The starting design was a nanobody (VHH) set against a cold shock protein (beta-ribbon, CspA family) from Corynebacterium otitidis. All structures and binding outcomes described here were computed, not measured.

Target sequence: MPRGKVKWYDADKGFGFASNPGFEDVYIGKQVLPEGVDELFPGQRVEFDFASGRRGPQALRLAVLDKPRTPHHKHSPEELNSMIEDVVRLLEGGVQSQLRNGRFPGRKEGEQVAEILRAIAAELDR

Starting nanobody: QVQLAESGGGLVQAGGSLRLSCAASGRTSSLTAMGWFRQAPGKERDFVAGIDVDDGSTYYADSVKGRFTITRDNYKNTLYLQMDSLKPEDTAVYYCKGYLYDDYTGRYSSVWGQGTLVTVSS

A model of the two together, with the target as the first chain:
Amino acid sequence: MPRGKVKWYDADKGFGFASNPGFEDVYIGKQVLPEGVDELFPGQRVEFDFASGRRGPQALRLAVLDKPRTPHHKHSPEELNSMIEDVVRLLEGGVQSQLRNGRFPGRKEGEQVAEILRAIAAELDR
Amino acid sequence: QVQLAESGGGLVQAGGSLRLSCAASGRTSSLTAMGWFRQAPGKERDFVAGIDVDDGSTYYADSVKGRFTITRDNYKNTLYLQMDSLKPEDTAVYYCKGYLYDDYTGRYSSVWGQGTLVTVSS
């Protein structure tokens, strides 16, 4: 069965398209969505059968493939380095200066820094 | 949970440009894709553009190809929609949508922002 990626799906209108490498995009109607699936995501991997319809290739049935659980990087090396540069500035320029003056950073500042640190940790721990 | 907040909407004349922003907060590591949708008065919500968070692939509705550009700042967890050569038919409330996958539970879900109004006058 052919495999592709969802390009887009409009849940309100009940249709979308998936890529079929080397061939035309395939129309996906809501009637072919698996039981319990109300919508599809851009980039979601799918497996399908299709036939020619009046408006081009149309999926007859569709399965959503599980996302691979193997580690992969969500960020390029350049993006990761930029994240590191920015968190260093936030730590040196804001968090450490407040701590040296006997103060903790505010909630919003703390949440921002923590979120960046978790994202960096996730990339490095892959 | 993930929360989305749109900004950047407003009134602009035809031929003009706007840039919409969507700031994501909360457990943003769960995001696998993001997109923009719009709803014109009296119409259903339409897909505008989407981006795959993992590999950066972008997708556009035919009506906006060549005029709109979707980008994402992974560091700031902010999605952008650059809208150029605006037309009156682009008038709509624009919604940011986030697509979530939880590696631990294997569950898919999605979240919407509250929307930002774009009005394009002739």

Residues are numbered sequentially along each chain, not by an antibody scheme. The binder's Ala33, Tyr59, Tyr99 and Tyr108 gathered around the target's Phe41 and Pro42, while its framework Phe47 lay against target Trp8. Salt bridges surrounded these contacts, including binder Lys97 with target Glu39 and binder Asp54 with target Lys67.

## Step 1: Position 52

Changing aspartate 52 to asparagine in CDR2 raised the predicted affinity. The aspartate had only grazed target Gly43, whereas the asparagine hydrogen-bonded to the backbone of target Pro42. An amide can donate a hydrogen bond to a backbone carbonyl and a charged carboxylate cannot, which probably explains the gain. This variant became the working design.

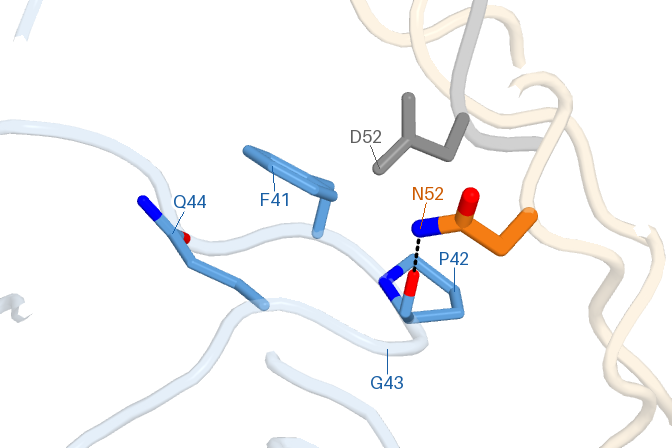
Aspartate 52 to asparagine near target Phe41, Pro42 and Gly43, with the old side chain gray, the new one orange and target residues blue. Here and below, any dashes link polar atoms that lie close in one sampled model; the discussion ignores those that don't recur across predictions.

## Step 2: Position 99

With tyrosine 99 changed to isoleucine in CDR3, the binder scored below the working design. The tyrosine had spanned the target loop from Glu39 to Pro42. Isoleucine kept Glu39 and Phe41 but lost Leu40 and Pro42, suggesting that a broad ring covers this surface better than a short, branched chain. Tyr99 stayed.

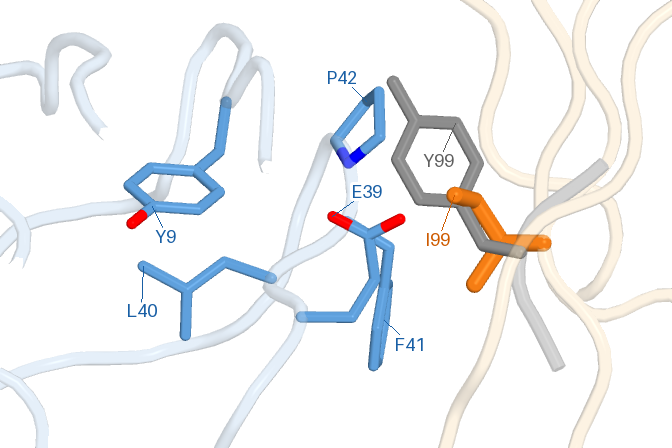
Tyrosine 99 to isoleucine beside target Glu39, Leu40, Phe41 and Pro42.

## Step 3: Position 54

Substituting aspartate 54 to glutamate in CDR2 left the predicted affinity about the same. Asp54 no longer had a lasting partner in the working design, and the longer acid found none either. The substitution was not kept.

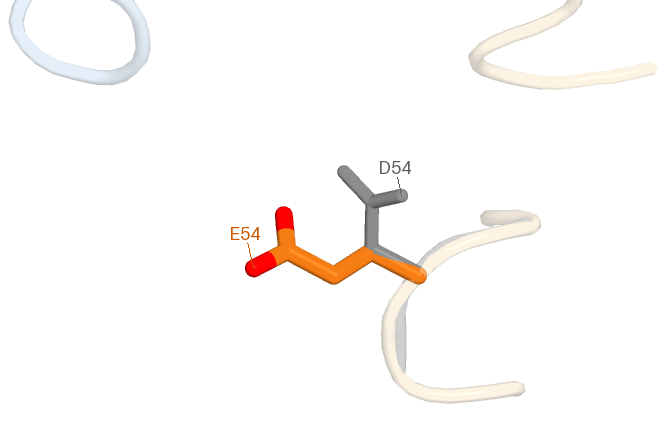
Aspartate 54 to glutamate, with the old binder overlaid on the new pose and no target residue close enough to draw.

## Step 4: Positions 55, 107 and 110

A variant combining aspartate 55 to alanine in CDR2 with arginine 107 to tyrosine and serine 110 to leucine in CDR3 scored far below the working design. It could not be placed reliably on the target. Asp55 had only brushed target Lys5 and Arg107 had made no consistent contact, but Ser110 had hydrogen-bonded to target Glu39, which a leucine side chain cannot do. That loss may have contributed, although no substitution was tested alone. All were discarded.

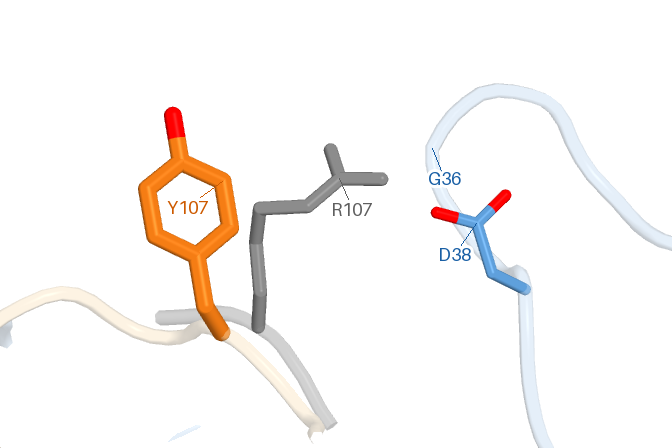
Arginine 107 to tyrosine near target Gly36 and Asp38, with the variant overlaid on the earlier pose.

## Step 5: Position 59

After the substitution of tyrosine 59 to aspartate in CDR2, the binder was predicted to bind much more weakly. The ring had rested against target Lys7, Pro42 and Gly43. The aspartate retained only Lys7, and the binder shifted. Even beside a lysine, a small acid apparently could not replace the aromatic surface, so Tyr59 remained.

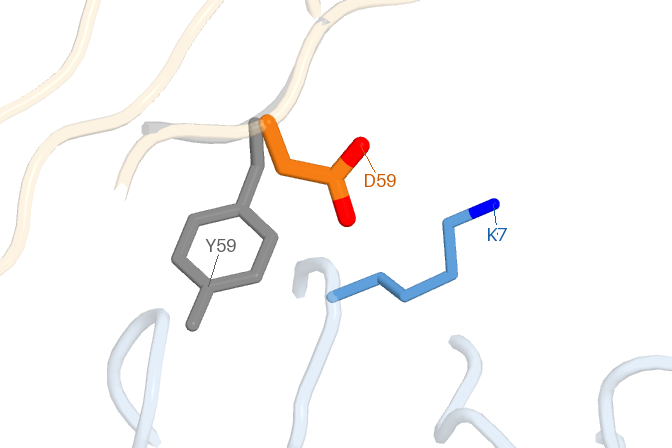
Tyrosine 59 to aspartate beside target Lys7, with the old binder overlaid on the new pose.

## Step 6: Positions 59, 103 and 104

Tyrosine 59 to aspartate, now joined by aspartate 103 to glycine and tyrosine 104 to glutamate in CDR3, gave a much lower predicted affinity. Position 59 again lost target Pro42 and Gly43, and the pose moved. Position 103 traded a glancing contact with target Arg69 for one with Thr70, while position 104 stayed unengaged. Step 5 suggests that losing Tyr59 was enough to explain the drop. None was kept.

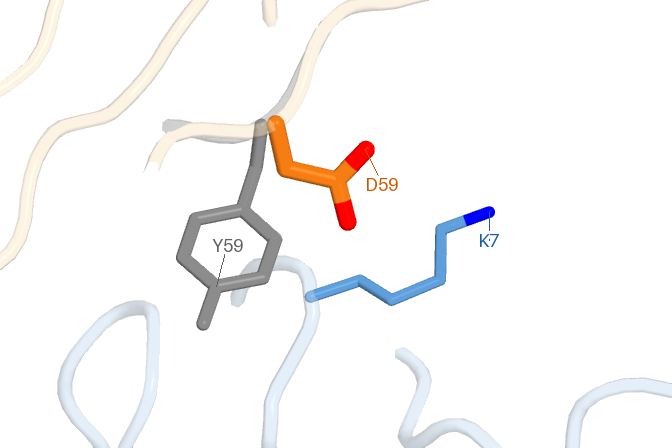
Tyrosine 59 to aspartate in the combined variant, near target Lys7, with the old binder overlaid on the new pose.

## Step 7: Position 103

Aspartate 103 to asparagine scored level with the working design. A faint contact with target Arg69 disappeared, so the charge seemed to contribute little here. Asp103 was retained.

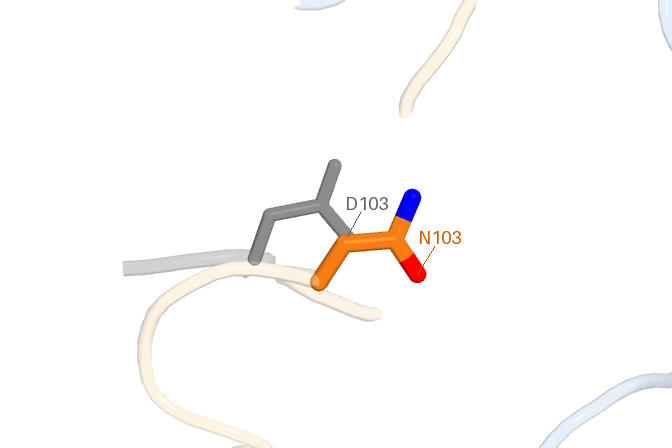
Aspartate 103 to asparagine, with the old binder overlaid on the new pose and no target residue within drawing range.

## Step 8: Position 103

Predicted affinity was essentially unchanged by aspartate 103 to glutamate. The longer side chain skimmed target Arg69 and Lys74 without forming a salt bridge to either, and it was not adopted.

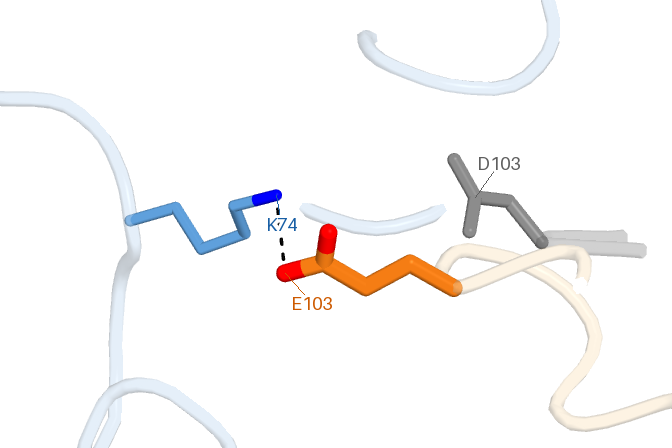
Aspartate 103 to glutamate near target Lys74, with the old binder overlaid on the new pose.

## Step 9: Positions 33, 101 and 108

With alanine 33 to glycine in CDR1, plus tyrosine 101 to glutamate and tyrosine 108 to tryptophan in CDR3, the binder was predicted to bind more tightly. Tyr108 had rested on target Phe41 alone, whereas the larger indole also reached Val37, Glu39, Gln44 and Val64. Tyr101 had lacked a stable partner in the working design, but Glu101 lay against target Pro68 and Arg69 and hydrogen-bonded to the latter's backbone. Gly33 gave up target Phe41 and kept only a light contact with Pro42.

Elsewhere, binder Leu31 and Asp54 engaged target Arg69, and binder Asp103 formed a backbone hydrogen bond with target His73. Both wider nonpolar coverage and new polar bonds could have helped, but their shares cannot be separated. All three substitutions entered the working design.

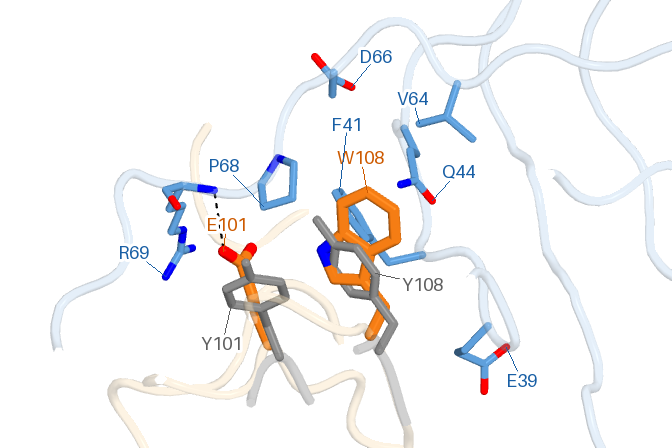
Tyrosine 108 to tryptophan and tyrosine 101 to glutamate, with target Glu39, Phe41, Val64, Pro68 and Arg69.

## Step 10: Position 54

In this new setting, aspartate 54 to glutamate scored about the same as the working design. Position 54 lost its salt bridge to target Arg69 while binder Glu101 gained one, perhaps in compensation. The backbone hydrogen bonds from binder Leu31 and Asp103 were also lost, with no evident cost. Asp54 stayed.

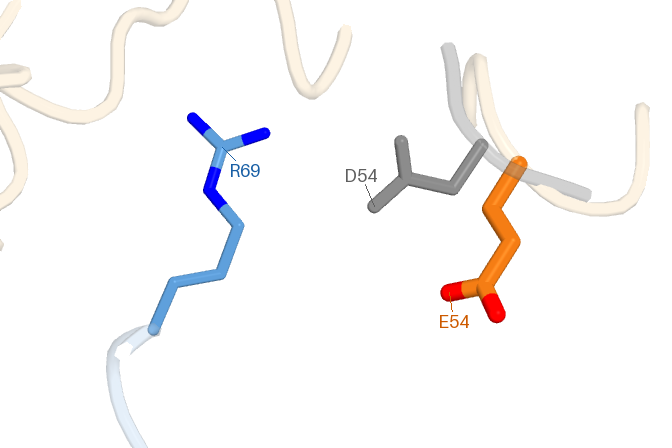
Aspartate 54 to glutamate near target Arg69.

## Step 11: Position 32

Predicted affinity was higher with threonine 32 changed to arginine in CDR1. The arginine preserved the threonine's contact with target Phe41 and extended to Arg69, while binder Asp103 moved its hold from the backbone of target His73 to His72. Pairing positive charges looks unfavorable, but arginines can lie alongside each other, and the nearby binder acids Asp54 and Glu101 may have softened the repulsion. Arg32 was carried forward.

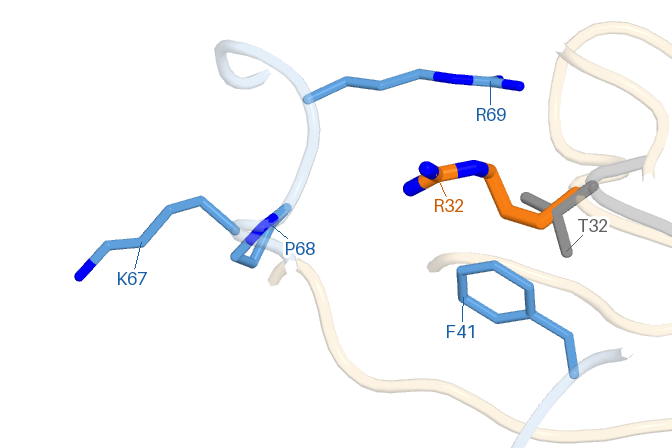
Threonine 32 to arginine with target Phe41, Lys67, Pro68 and Arg69.

## Step 12: Position 103

Aspartate 103 to serine made no clear difference to predicted affinity. The aspartate had leaned on target His72 and His73, with a backbone hydrogen bond to His72. Serine instead hydrogen-bonded to His73, and binder Arg107 gained a salt bridge to target Asp38. These exchanges appeared to balance, and Asp103 remained.

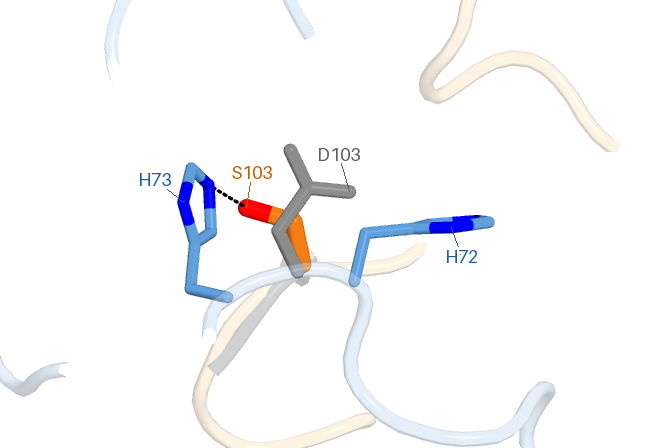
Aspartate 103 to serine beside target His72 and His73.

## Step 13: Positions 51, 106 and 107

Together, isoleucine 51 to valine in CDR2 and glycine 106 to glutamine and arginine 107 to asparagine in CDR3 scored below the working design. Position 51 remained marginal to target Pro42, and Gln106 made firmer contact with target Pro68 than glycine had. Asn107 kept the hydrogen bond to the backbone of target Gly36 but no longer nestled against it. Binder Asp103 also lost target His72, and binder Trp108 lost target Val37, hinting that CDR3 sat less snugly. The set was dropped, with no single cause isolated.

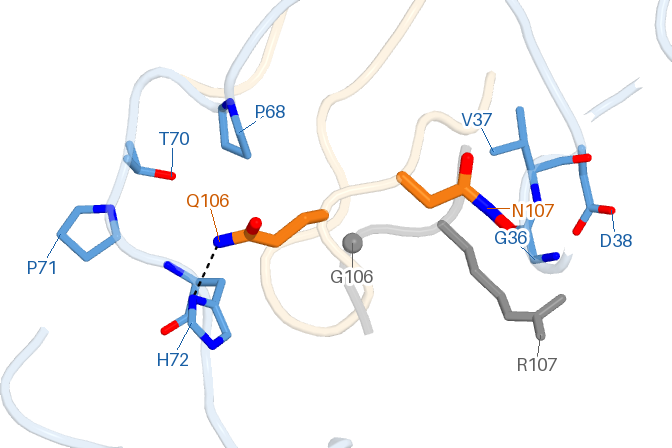
Arginine 107 to asparagine and glycine 106 to glutamine, with target Gly36, Val37, Pro68 and His72.

## Step 14: Positions 33, 106 and 107

The combination of glycine 33 to aspartate, glycine 106 to histidine and arginine 107 to lysine was predicted to bind far more weakly. No dependable complex emerged. The glycines had sat at the edges of target Pro42 and Pro68, respectively, and Arg107 had held target Gly36. Added bulk, or an acid beside the nonpolar Phe41 and Pro42, may have been responsible. The working design was unchanged.

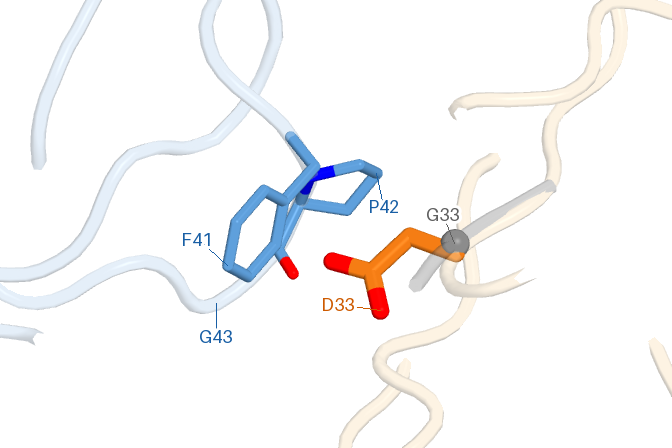
Glycine 33 to aspartate near target Phe41, Pro42 and Gly43, with the variant overlaid on the earlier pose.

## Step 15: Positions 34, 54 and 108

Predicted affinity was far lower after methionine 34 to proline in CDR1, aspartate 54 to threonine and tryptophan 108 to glutamate. The binder's placement became uncertain. Glutamate put a charge where the indole had covered target Val37, Phe41, Val64 and Pro68, next to the acidic Glu39. Threonine could not preserve the salt bridge to target Arg69, and although Met34 had scarcely met the target, proline might have distorted the binder's backbone. Any of these could have contributed, and none was kept.

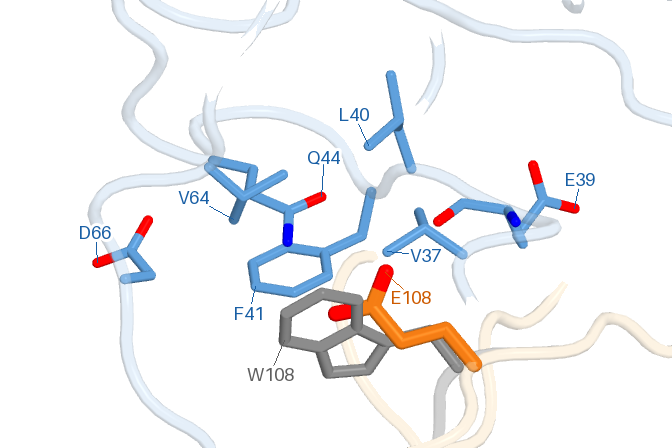
Tryptophan 108 to glutamate near target Val37, Glu39, Phe41 and Val64, with the variant overlaid on the earlier pose.

## Step 16: Position 101

Glutamate 101 to methionine scored far below the working design. Methionine lay against target Lys67 and Pro68 but lost the hydrogen bond to the Arg69 backbone. The framework salt bridges also vanished, from binder Glu44 to target Lys13 and from binder Arg45 to target Asp10 and Asp12. The acid therefore seemed to help seat the whole binder, and Glu101 was retained.

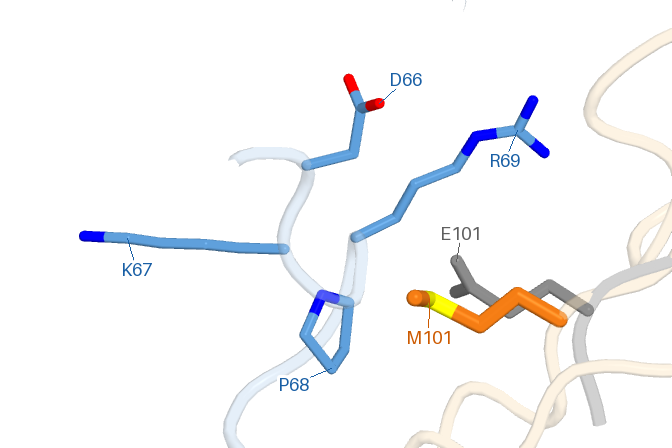
Glutamate 101 to methionine beside target Lys67, Pro68 and Arg69.

## What the target favored

The best design came from step 11 and carried Arg32, Gly33, Asn52, Glu101 and Trp108. It scored far above the starting design, with a confidently predicted interface.

Final nanobody: QVQLAESGGGLVQAGGSLRLSCAASGRTSSLRGMGWFRQAPGKERDFVAGINVDDGSTYYADSVKGRFTITRDNYKNTLYLQMDSLKPEDTAVYYCKGYLEDDYTGRWSSVWGQGTLVTVSS

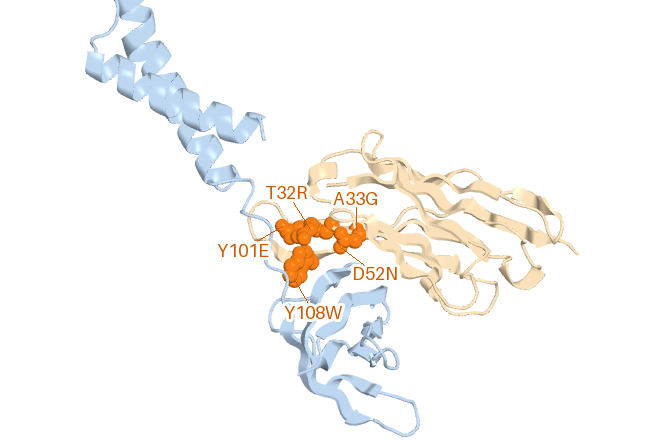
The final complex, with the target pale blue, the binder pale orange and side chains that differ from the start as orange spheres.

The predictions favored broad aromatic side chains around the target's Phe41 and Pro42: tyrosines at binder positions 59 and 99, and probably tryptophan at 108, though it was never tested alone. They also favored an amide at 52 for the Pro42 backbone, an acid at 101 for the Arg69 backbone, and arginine at 32 spanning Phe41 and Arg69. Binder Lys97 and Ser110 held target Glu39, and framework Glu44 and Arg45 paired with the charged residues between target Asp10 and Lys13.

Position 103 tolerated several polar residues and position 54 accepted either acid, without predicted gain. The predictions argued against shrinking the central tyrosines or putting methionine at 101 and, less certainly, against acids at 33 or 108 and larger residues at 106.